The target is a bacterial large polyvalent protein-associated domain-containing protein.

Target sequence: MGIEEILQRDSKYKYMLLGRMQSDCEYYLGFGNRNQSRLWAGNEEKQIEYMKQLYNSFDEDEKPQWLSMSQILDYARQMIPSAE

Starting nanobody, numbered sequentially along the chain: QVQLQESGGGLVQPGGSLRLSCAASGFTFSDSYESWVRQAPEKGLEWVSTIFIISGFTYYKDSVKGRFTVSRDNAKNTLYLQMNSLKPEDAAQYYCARGRSFPTSSSLGRLPLRGQGTQVTVSS

Computed backbone of the complex, before any changes:
């Protein structure tokens, strides 16, 4: 499923997917031992890119309260060693 | 204040099944994760499974994947662990826990275990 299709879904779907993708990152960095197969997007770079686009697809007053862009960038630093 | 009560443990033979329950009472707006953890005698606390409440997506320790199923009944505020094909190494005191973050090896020992747990014994 591509990012363009995801971004066209309703807000409830997008919140649930973003939350699932955050949990996948937490699992990957913890008990998942960096197993890429459990990342929803299939690899580290796509995971982070999709999370950024999902997060940014919400208007400011609709951004999830349980996730920030700074947290997404922190996942990127830990998951992609050469990432900026 | 949240109260947690685990139940459903017991004595089973290898290959048997049990269904554990964790009834929560009280109020926690901020918890996003519910987990099962277990402890065998003279061993540390071991992570078993986690469910992300918002999406319902689940995560399992590798050795229980395919045998255990975590689920949640939102109306009853109750977490379940269906355990099939039980093995002697699954014998332990089982606890549920809730929190704001996915458990990690470093955070596992700091989990507030609020219930007494429920004992699972697997004997030949």
């Amino acid at each position: 499923m591509g990012i363009e299709e995801i971004l066209q879904r309703d807000s409830k779907y997008k919140y649930m997917l973003l939350g699932r993708m955050q949990s996948d990152c937490e699992y990957y960095l913890g008990f998942g031992n960096r197993n890429q197969s459990r990342l929803w997007a299939g690899n580290e770079e796509k995971q982070i890119e999709y999370m950024k686009q999902l997060y940014n697809s919400f208007d400011e007053d609709e951004k999830p309260q349980w996730l920030s862009m700074s947290q997404i960038l922190d996942y990127a630093r830990q998951m992609i060693p050469s990432a900026e | 204040q949240v109260q947690l009560q685990e139940s459903g443990g017991g004595l089973v033979q290898p290959g048997g099944s049990l269904r554990l329950s964790c009834a929560a009472s009280g109020f926690t707006f901020s918890d996003s994760y519910e987990s099962w953890v277990r402890q065998a005698p003279e061993k540390g606390l071991e992570w078993v499974s986690t469910i992300f409440i918002i999406s319902g997506f689940t995560y399992y320790k590798d050795s229980v994947k395919g045998r255990f199923t975590v689920s949640r009944d939102n109306a009853k505020n109750t977490l379940y662990l269906q355990m099939n094909s039980l093995k002697p190494e699954d014998a332990a005191q089982y606890y549920c826990a809730r929190g704001r973050s996915f458990p990690t090896s470093s955070s596992l020992g700091r989990l507030p275990l609020r219930g007494q747990g429920t004992q699972v014994t697997v004997s030949s």

All structures and binding effects described here are computed predictions, not measurements.

## Step 1: Position 57

The CDR2 swap p.Phe57Tyr leaves predicted binding about level with the start. Phenylalanine rests against the target's Arg20 and Arg38, while tyrosine adds a hydrogen bond to Arg20 but gives up Arg38. The two effects may cancel, and the starting design stays.

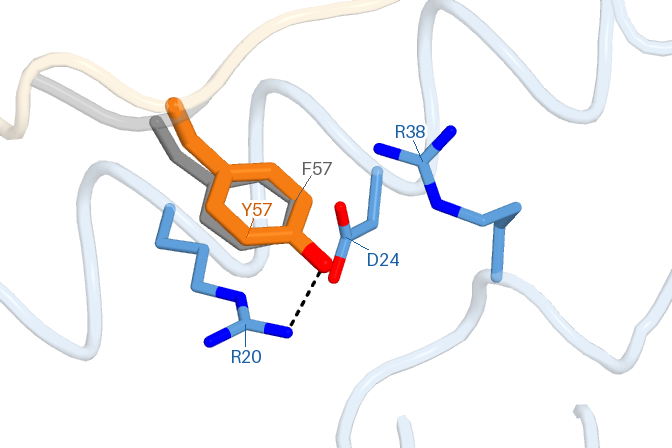
The p.Phe57Tyr swap, with the old side chain in gray, the new one in orange and target residues Arg20, Asp24 and Arg38 in blue. Here and below, any dashes link polar atoms that lie close in one sampled model; only those that persist from model to model count as bonds in the text.

## Step 2: Positions 58 and 59

Together, p.Thr58Gln and p.Tyr59Ile in CDR2 bring a large predicted loss and are dropped. Beforehand, Thr58 makes a backbone hydrogen bond to target Arg38, and Tyr59 lies against target Ser23, Asp24, Tyr27 and Arg38, hydrogen bonding to Asp24. Isoleucine has no hydroxyl to offer, but the variant cannot be placed reliably and neither swap is isolated.

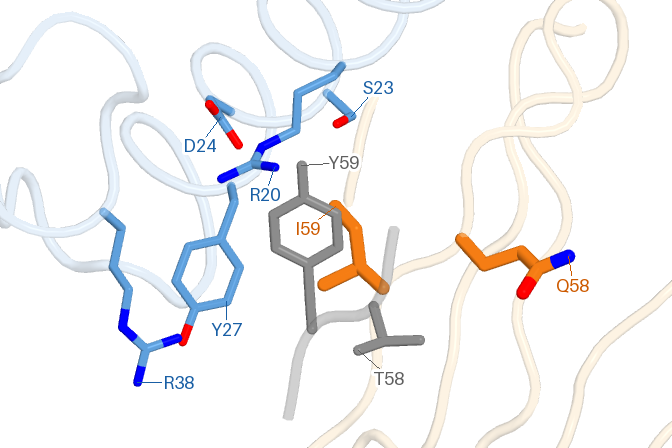
Swaps p.Tyr59Ile and p.Thr58Gln with target Arg20, Ser23, Asp24, Tyr27 and Arg38.

## Step 3: Positions 54 and 108

With p.Ile54Phe in CDR2 and p.Leu108Val in CDR3, the design comes out behind in the prediction, so the start is retained. Ile54 originally meets target Trp66, and Leu108 meets target Phe31. Resizing either side chain could spoil a hydrophobic fit, though the modelled complex is too uncertain to tell.

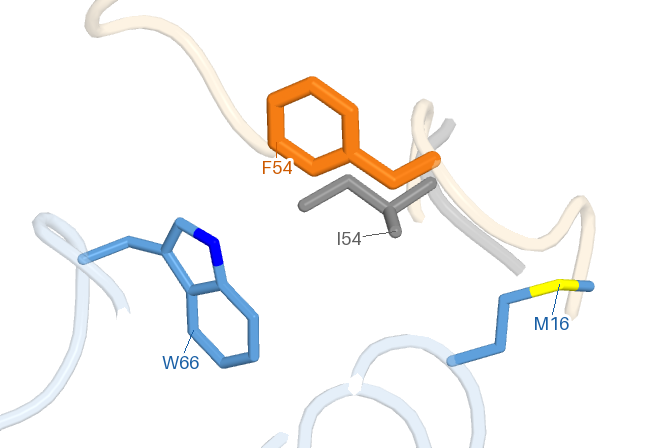
The p.Ile54Phe swap beside target Met16 and Trp66.

## Step 4: Position 105

In CDR3, p.Ser105Pro is predicted to boost binding. Serine only grazes target Phe31, whereas proline sits against both Gly30 and Phe31. Its nonpolar ring plausibly suits this target loop and may also steady CDR3. This becomes the best design so far.

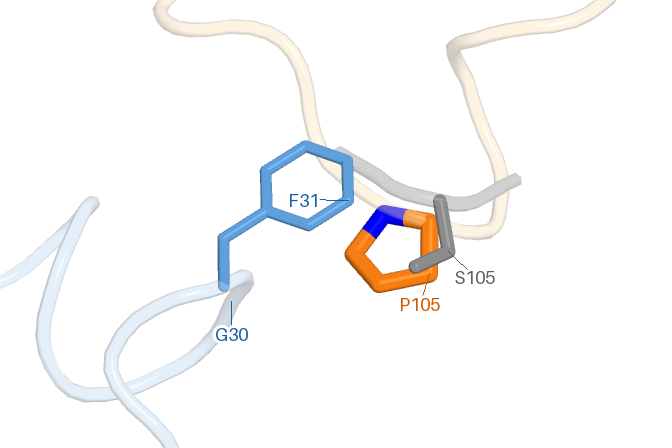
The p.Ser105Pro swap with target Gly30 and Phe31.

## Step 5: Position 33

The CDR1 swap p.Tyr33Thr makes the nanobody less likely to bind, by the model. Tyrosine leans on target Ser23, but threonine, probably too short, finds no lasting contact. Binder Phe52 also loses touch with target Gly19. Tyr33 stays.

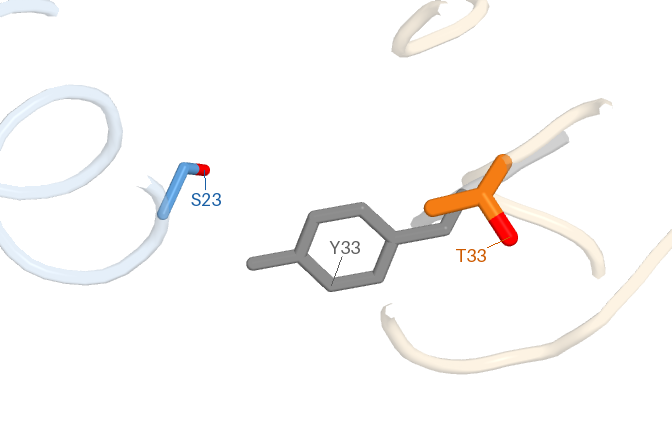
The p.Tyr33Thr swap next to target Ser23.

## Step 6: Positions 57, 58 and 104

Combining p.Phe57Tyr and p.Thr58Ala in CDR2 with p.Thr104Ser in CDR3 gives a predicted gain, and all three are carried forward. Tyr57 again trades contact with target Arg38 for a hydrogen bond to Arg20. Position 58 loses its backbone bond to Arg38, and position 104 skims target Phe31 as before. Framework Lys65 gains a hydrogen bond to target Tyr27. These mixed changes single out no one swap as the cause.

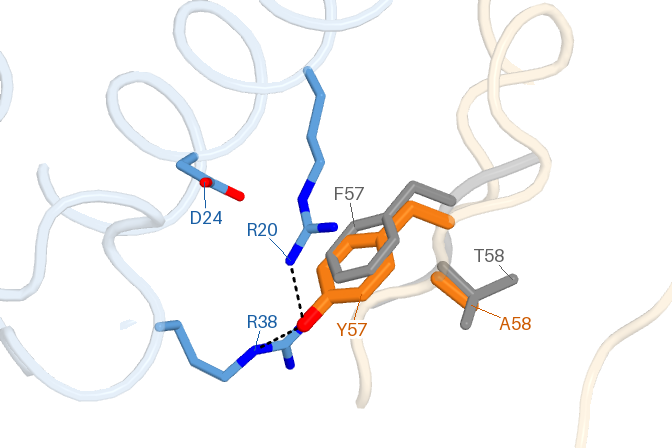
Swaps p.Phe57Tyr and p.Thr58Ala with target Arg20, Asp24 and Arg38.

## Step 7: Positions 52, 59 and 104

A variant with p.Phe52Val and p.Tyr59Arg in CDR2, plus p.Ser104Arg, falls far behind in the prediction and is set aside. Valine keeps only a trace of phenylalanine's contact with target Gly19. Arg59 replaces tyrosine's hydrogen bonds to target Asp24 with a salt bridge, but sits near the like charge of target Arg38. Arg104 pairs with target Glu26 and reaches Leu29 and Gly30. The new salt bridges apparently cannot offset what is lost.

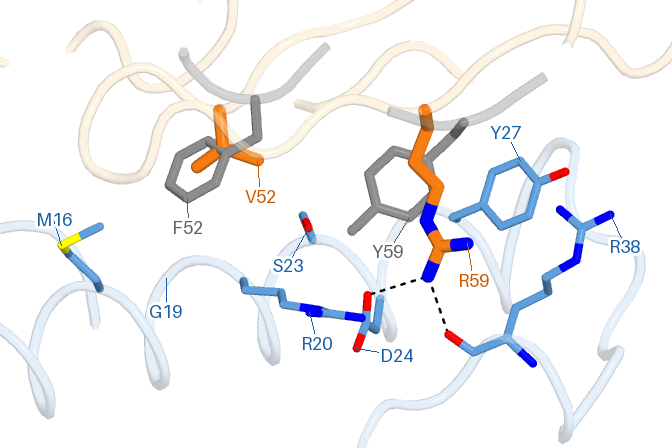
Swaps p.Tyr59Arg and p.Phe52Val among target residues including Gly19, Ser23, Asp24, Tyr27 and Arg38.

## Step 8: Position 104

On its own, p.Ser104Val is predicted to diminish binding. Both residues merely brush target Phe31, so the contacts do not explain the result. Ser104 is kept.

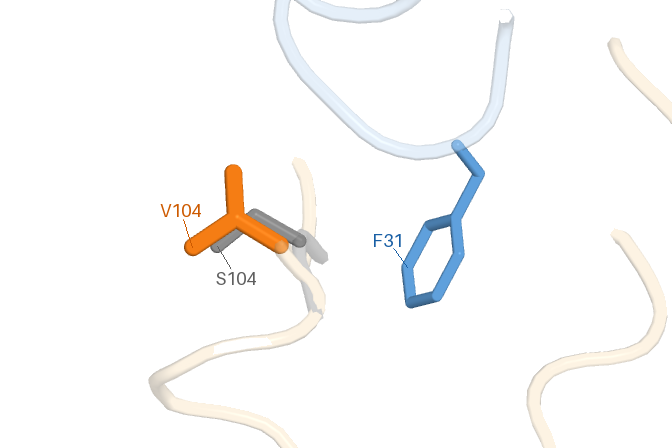
The p.Ser104Val swap near target Phe31.

## Step 9: Position 59

Tested alone, p.Tyr59Arg produces a large predicted loss. Arginine again forms a salt bridge with target Asp24 and keeps contact with Tyr27, but loses tyrosine's close fit against Ser23 and Asp24 and brings positive charge near target Arg38. Binder Lys65 loses its bond to Tyr27, while binder Tyr33 and Phe52 pick up target Gln22 and Trp66, respectively. Poorer packing and charge repulsion probably outweigh these additions, and Tyr59 stays.

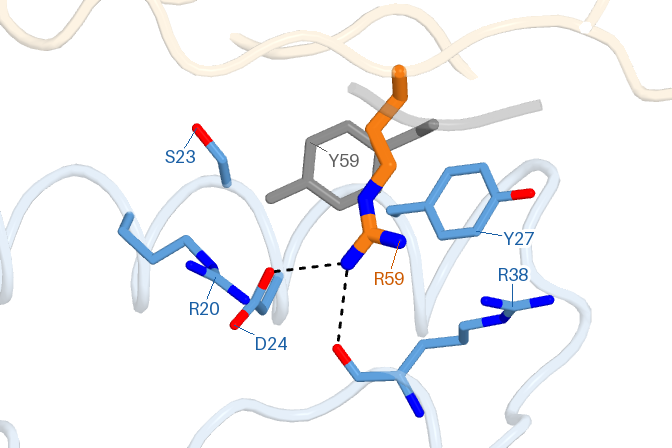
The p.Tyr59Arg swap with target Arg20, Ser23, Asp24, Tyr27 and Arg38.

## Step 10: Position 105

Predicted binding is essentially unchanged by p.Pro105Tyr. Tyrosine covers target Gly30 and Phe31 as proline does, and binder Phe102 adds contact with target Ser23. Either ring seems to serve, and the best design so far keeps proline.

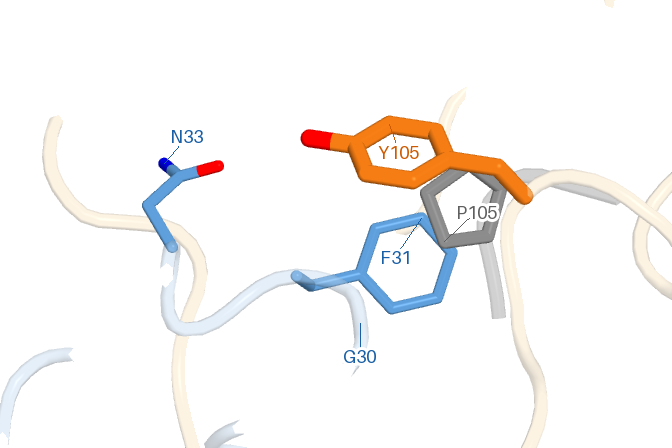
The p.Pro105Tyr swap beside target Gly30, Phe31 and Asn33.

## Step 11: Positions 57 and 103

Pairing p.Tyr57Gln with the CDR3 swap p.Pro103Val makes binding far less likely, by the model, and neither is kept. Tyr57 had rested on and hydrogen bonded to target Arg20, while Pro103 hardly reached target Phe31. Lost aromatic packing or a looser CDR3 could be responsible, but there is no dependable structure to distinguish them.

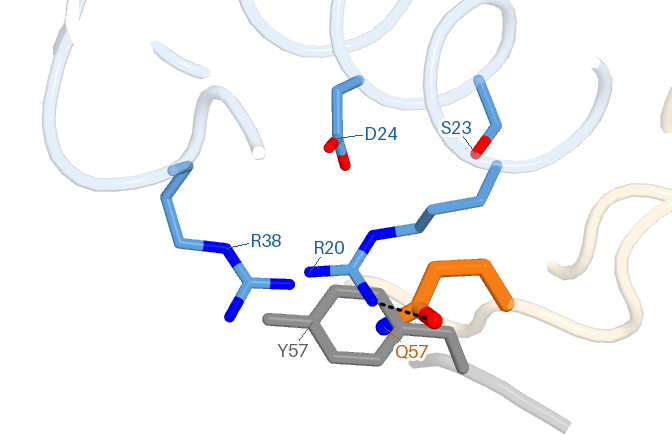
The p.Tyr57Gln swap with target Arg20, Ser23, Asp24 and Arg38.

## Step 12: Positions 59 and 104

The swaps p.Tyr59Asn and p.Ser104Leu are predicted to diminish binding sharply and are discarded. The model settles on no clear binding arrangement. Asparagine is probably too short to reproduce tyrosine's contacts with target Ser23, Asp24 and Tyr27, though leucine, replacing a serine at the edge of target Phe31, may share the blame.

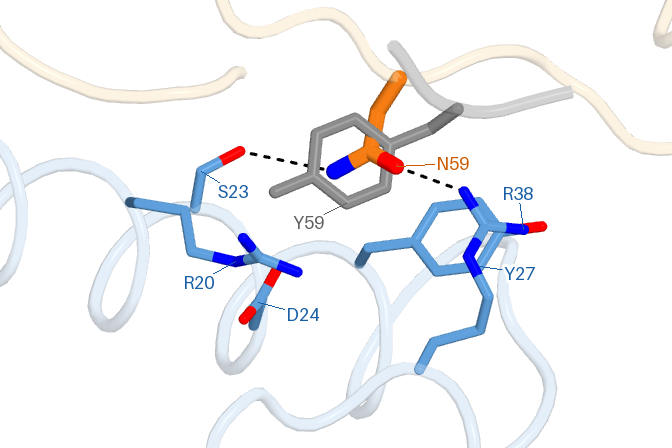
The p.Tyr59Asn swap amid target Arg20, Ser23, Asp24, Tyr27 and Arg38.

## Step 13: Position 105

With p.Pro105Ile, the design comes out behind in the prediction. Isoleucine holds target Phe31 but misses Gly30, and a new contact between binder Ile54 and target Met16 does not compensate. Proline and tyrosine both reach Gly30 while serine and isoleucine do not, suggesting that covering it matters. Pro105 remains.

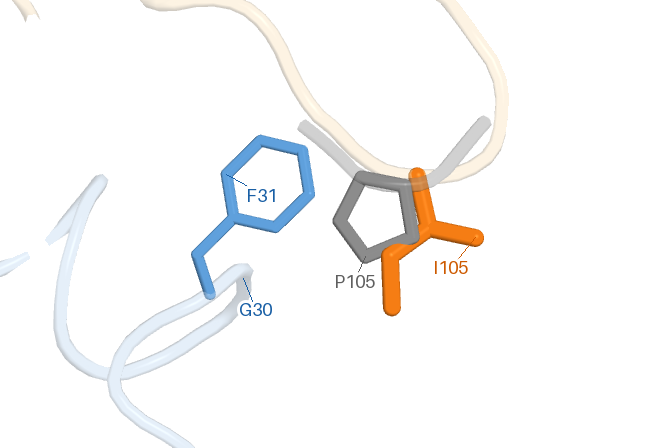
The p.Pro105Ile swap with target Gly30 and Phe31.

## Step 14: Positions 33, 102 and 105

Applying p.Tyr33Asn with the CDR3 swaps p.Phe102Gln and p.Pro105Asn causes a large predicted loss. Position 33 lets go of target Ser23, position 102 goes from lying against target Glu26 and Tyr27 to grazing Glu26, and position 105 loses target Gly30. The nanobody shifts, and its framework Trp47 and Lys65 part from Tyr27. Replacing three rings with polar amides likely removes too much packing, although their shares cannot be separated. None is kept.

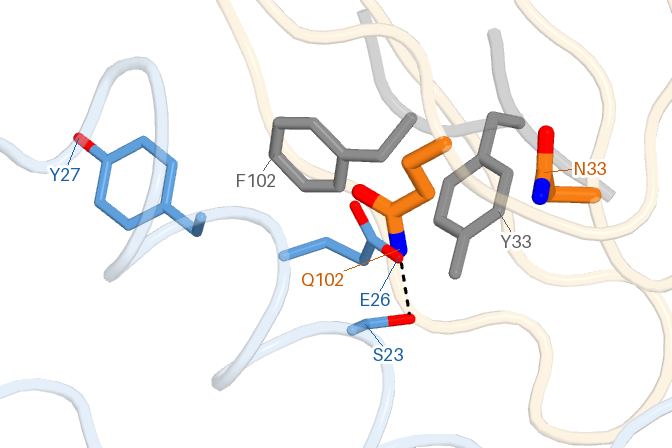
Swaps p.Phe102Gln and p.Tyr33Asn with target Ser23, Glu26 and Tyr27.

## Step 15: Position 57

The reversal p.Tyr57Phe comes out ahead in the prediction and gives the best design so far. The ring still rests on target Arg20, but the hydrogen bond to it disappears, as does the one from binder Lys65 to target Tyr27. The contacts leave the gain unexplained. With step 1, it suggests that the hydroxyl is dispensable and that step 6 owed its gain to one or both of the other swaps.

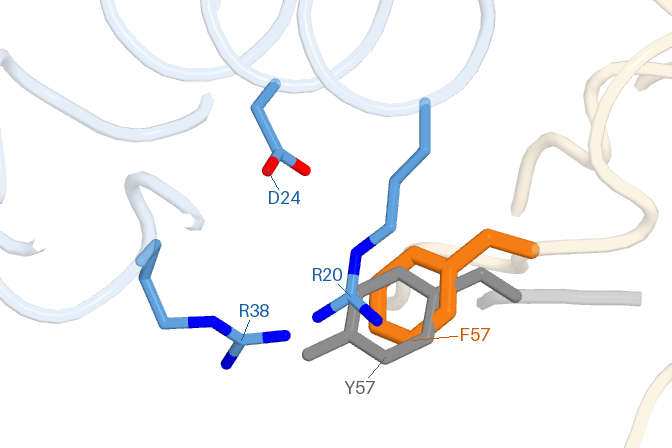
The p.Tyr57Phe swap near target Arg20, Asp24 and Arg38.

## Step 16: Positions 32 and 52

Together, p.Ser32Tyr in CDR1 and p.Phe52Asn are predicted to boost binding, and both are carried forward. Tyr32 reaches target Trp66, where serine had no stable contact. Phe52 had lain against target Gly19 and Ser23; asparagine stays against Ser23 and hydrogen bonds to it and to the Gly19 backbone. The added aromatic contact, the polar match to the target helix, or both may account for the gain.

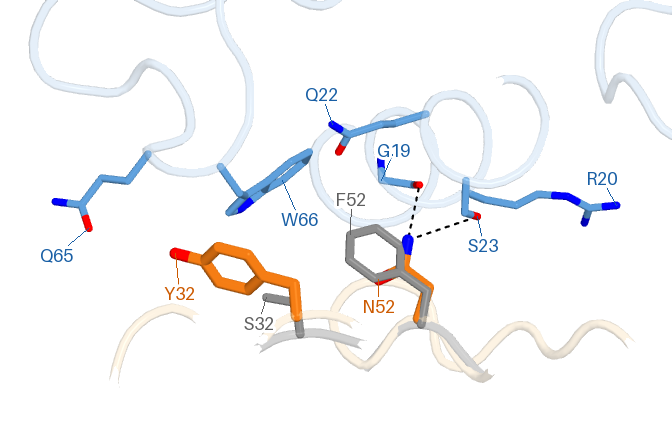
Swaps p.Phe52Asn and p.Ser32Tyr with target residues including Gly19, Ser23 and Trp66.

## Step 17: Position 108

The swap p.Leu108Ile makes no appreciable difference to the prediction. Both isomers have only glancing contact with target Phe31, which may be why their shapes matter little. Leu108 stays.

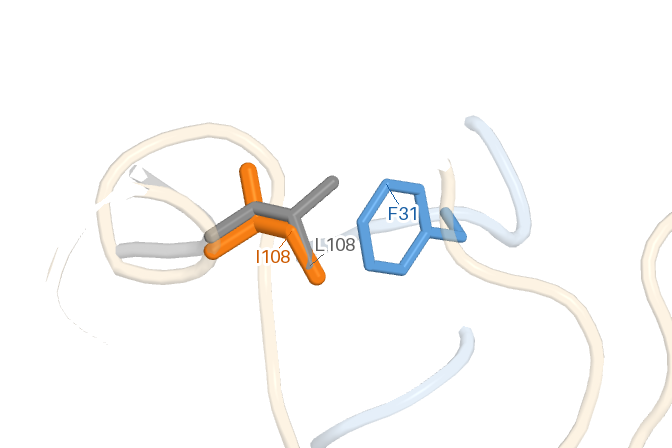
The p.Leu108Ile swap beside target Phe31.

## Step 18: Position 33

After p.Tyr33Ser, the nanobody is much less likely to bind, by the model. Serine loses the contact with target Ser23, as threonine and asparagine did. Binder Tyr32 now meets target Gln22, and binder Phe102 makes a backbone hydrogen bond to target Glu26, but neither seems to replace the missing ring. Tyr33 is retained.

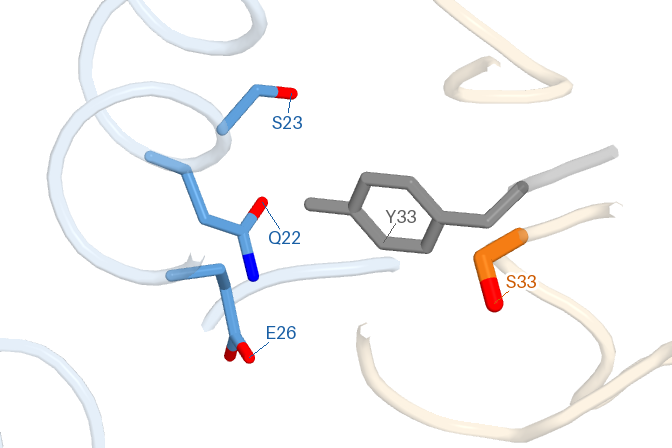
The p.Tyr33Ser swap with target Gln22, Ser23 and Glu26.

## Step 19: Position 54

The swap p.Ile54Trp brings a large predicted loss and is not kept. Tryptophan loses isoleucine's contact with target Trp66 and finds no steady replacement. Binder Asn52 loses its bond to target Gly19 and its fit against Ser23, and binder Ser55 leaves target Arg20. Although binder Tyr33 and Ala58 gain hydrogen bonds, the bulky ring probably unseats this part of CDR2.

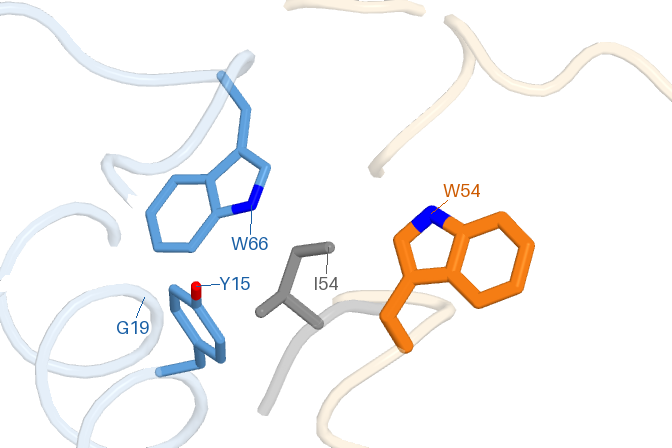
The p.Ile54Trp swap with target Tyr15, Gly19 and Trp66.

## What this target wants

The best design overall comes from step 16 and is far ahead of the start in the prediction. It carries p.Ser32Tyr, p.Phe52Asn, p.Thr58Ala, p.Thr104Ser and p.Ser105Pro, and its interface is modelled with confidence.

Final sequence: QVQLQESGGGLVQPGGSLRLSCAASGFTFSDYYESWVRQAPEKGLEWVSTINIISGFAYYKDSVKGRFTVSRDNAKNTLYLQMNSLKPEDAAQYYCARGRSFPSPSSLGRLPLRGQGTQVTVSS

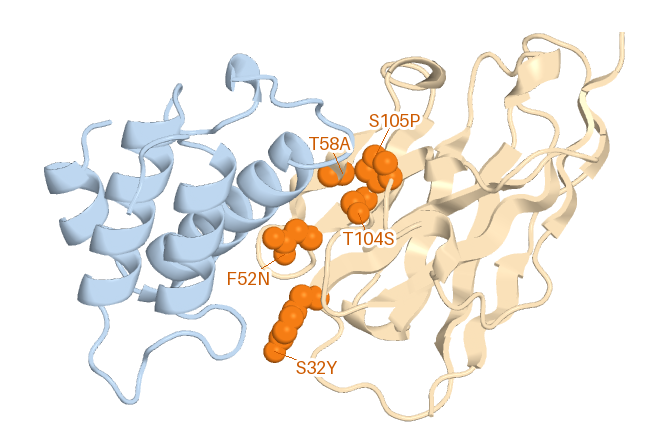
The final complex, with the target in pale blue, the binder in pale orange and side chains that differ from the start as orange spheres.

The predictions favor aromatic side chains along the target helix from Gly19 to Tyr27. The clearest cases are binder Tyr59, which combines broad packing with hydrogen bonding to target Asp24, and binder Tyr33, which reaches target Ser23. Binder Phe57, Phe102 and Trp47 extend this cover, although the first two lose their aromatic rings only in combined swaps and Trp47 is never varied.

At the edges, the model prefers a ring at binder position 105 that spans target Gly30 and Phe31, and isoleucine at 54 against target Trp66. Binder Tyr32 with Asn52, and the small Ala58 with Ser104, are supported as pairs.

The predictions argue against short polar residues at binder position 33, arginine at 59, tryptophan at 54, valine at 104 and isoleucine at 105. On this surface, they give little reason to trade a well-seated side chain for a salt bridge or for extra bulk.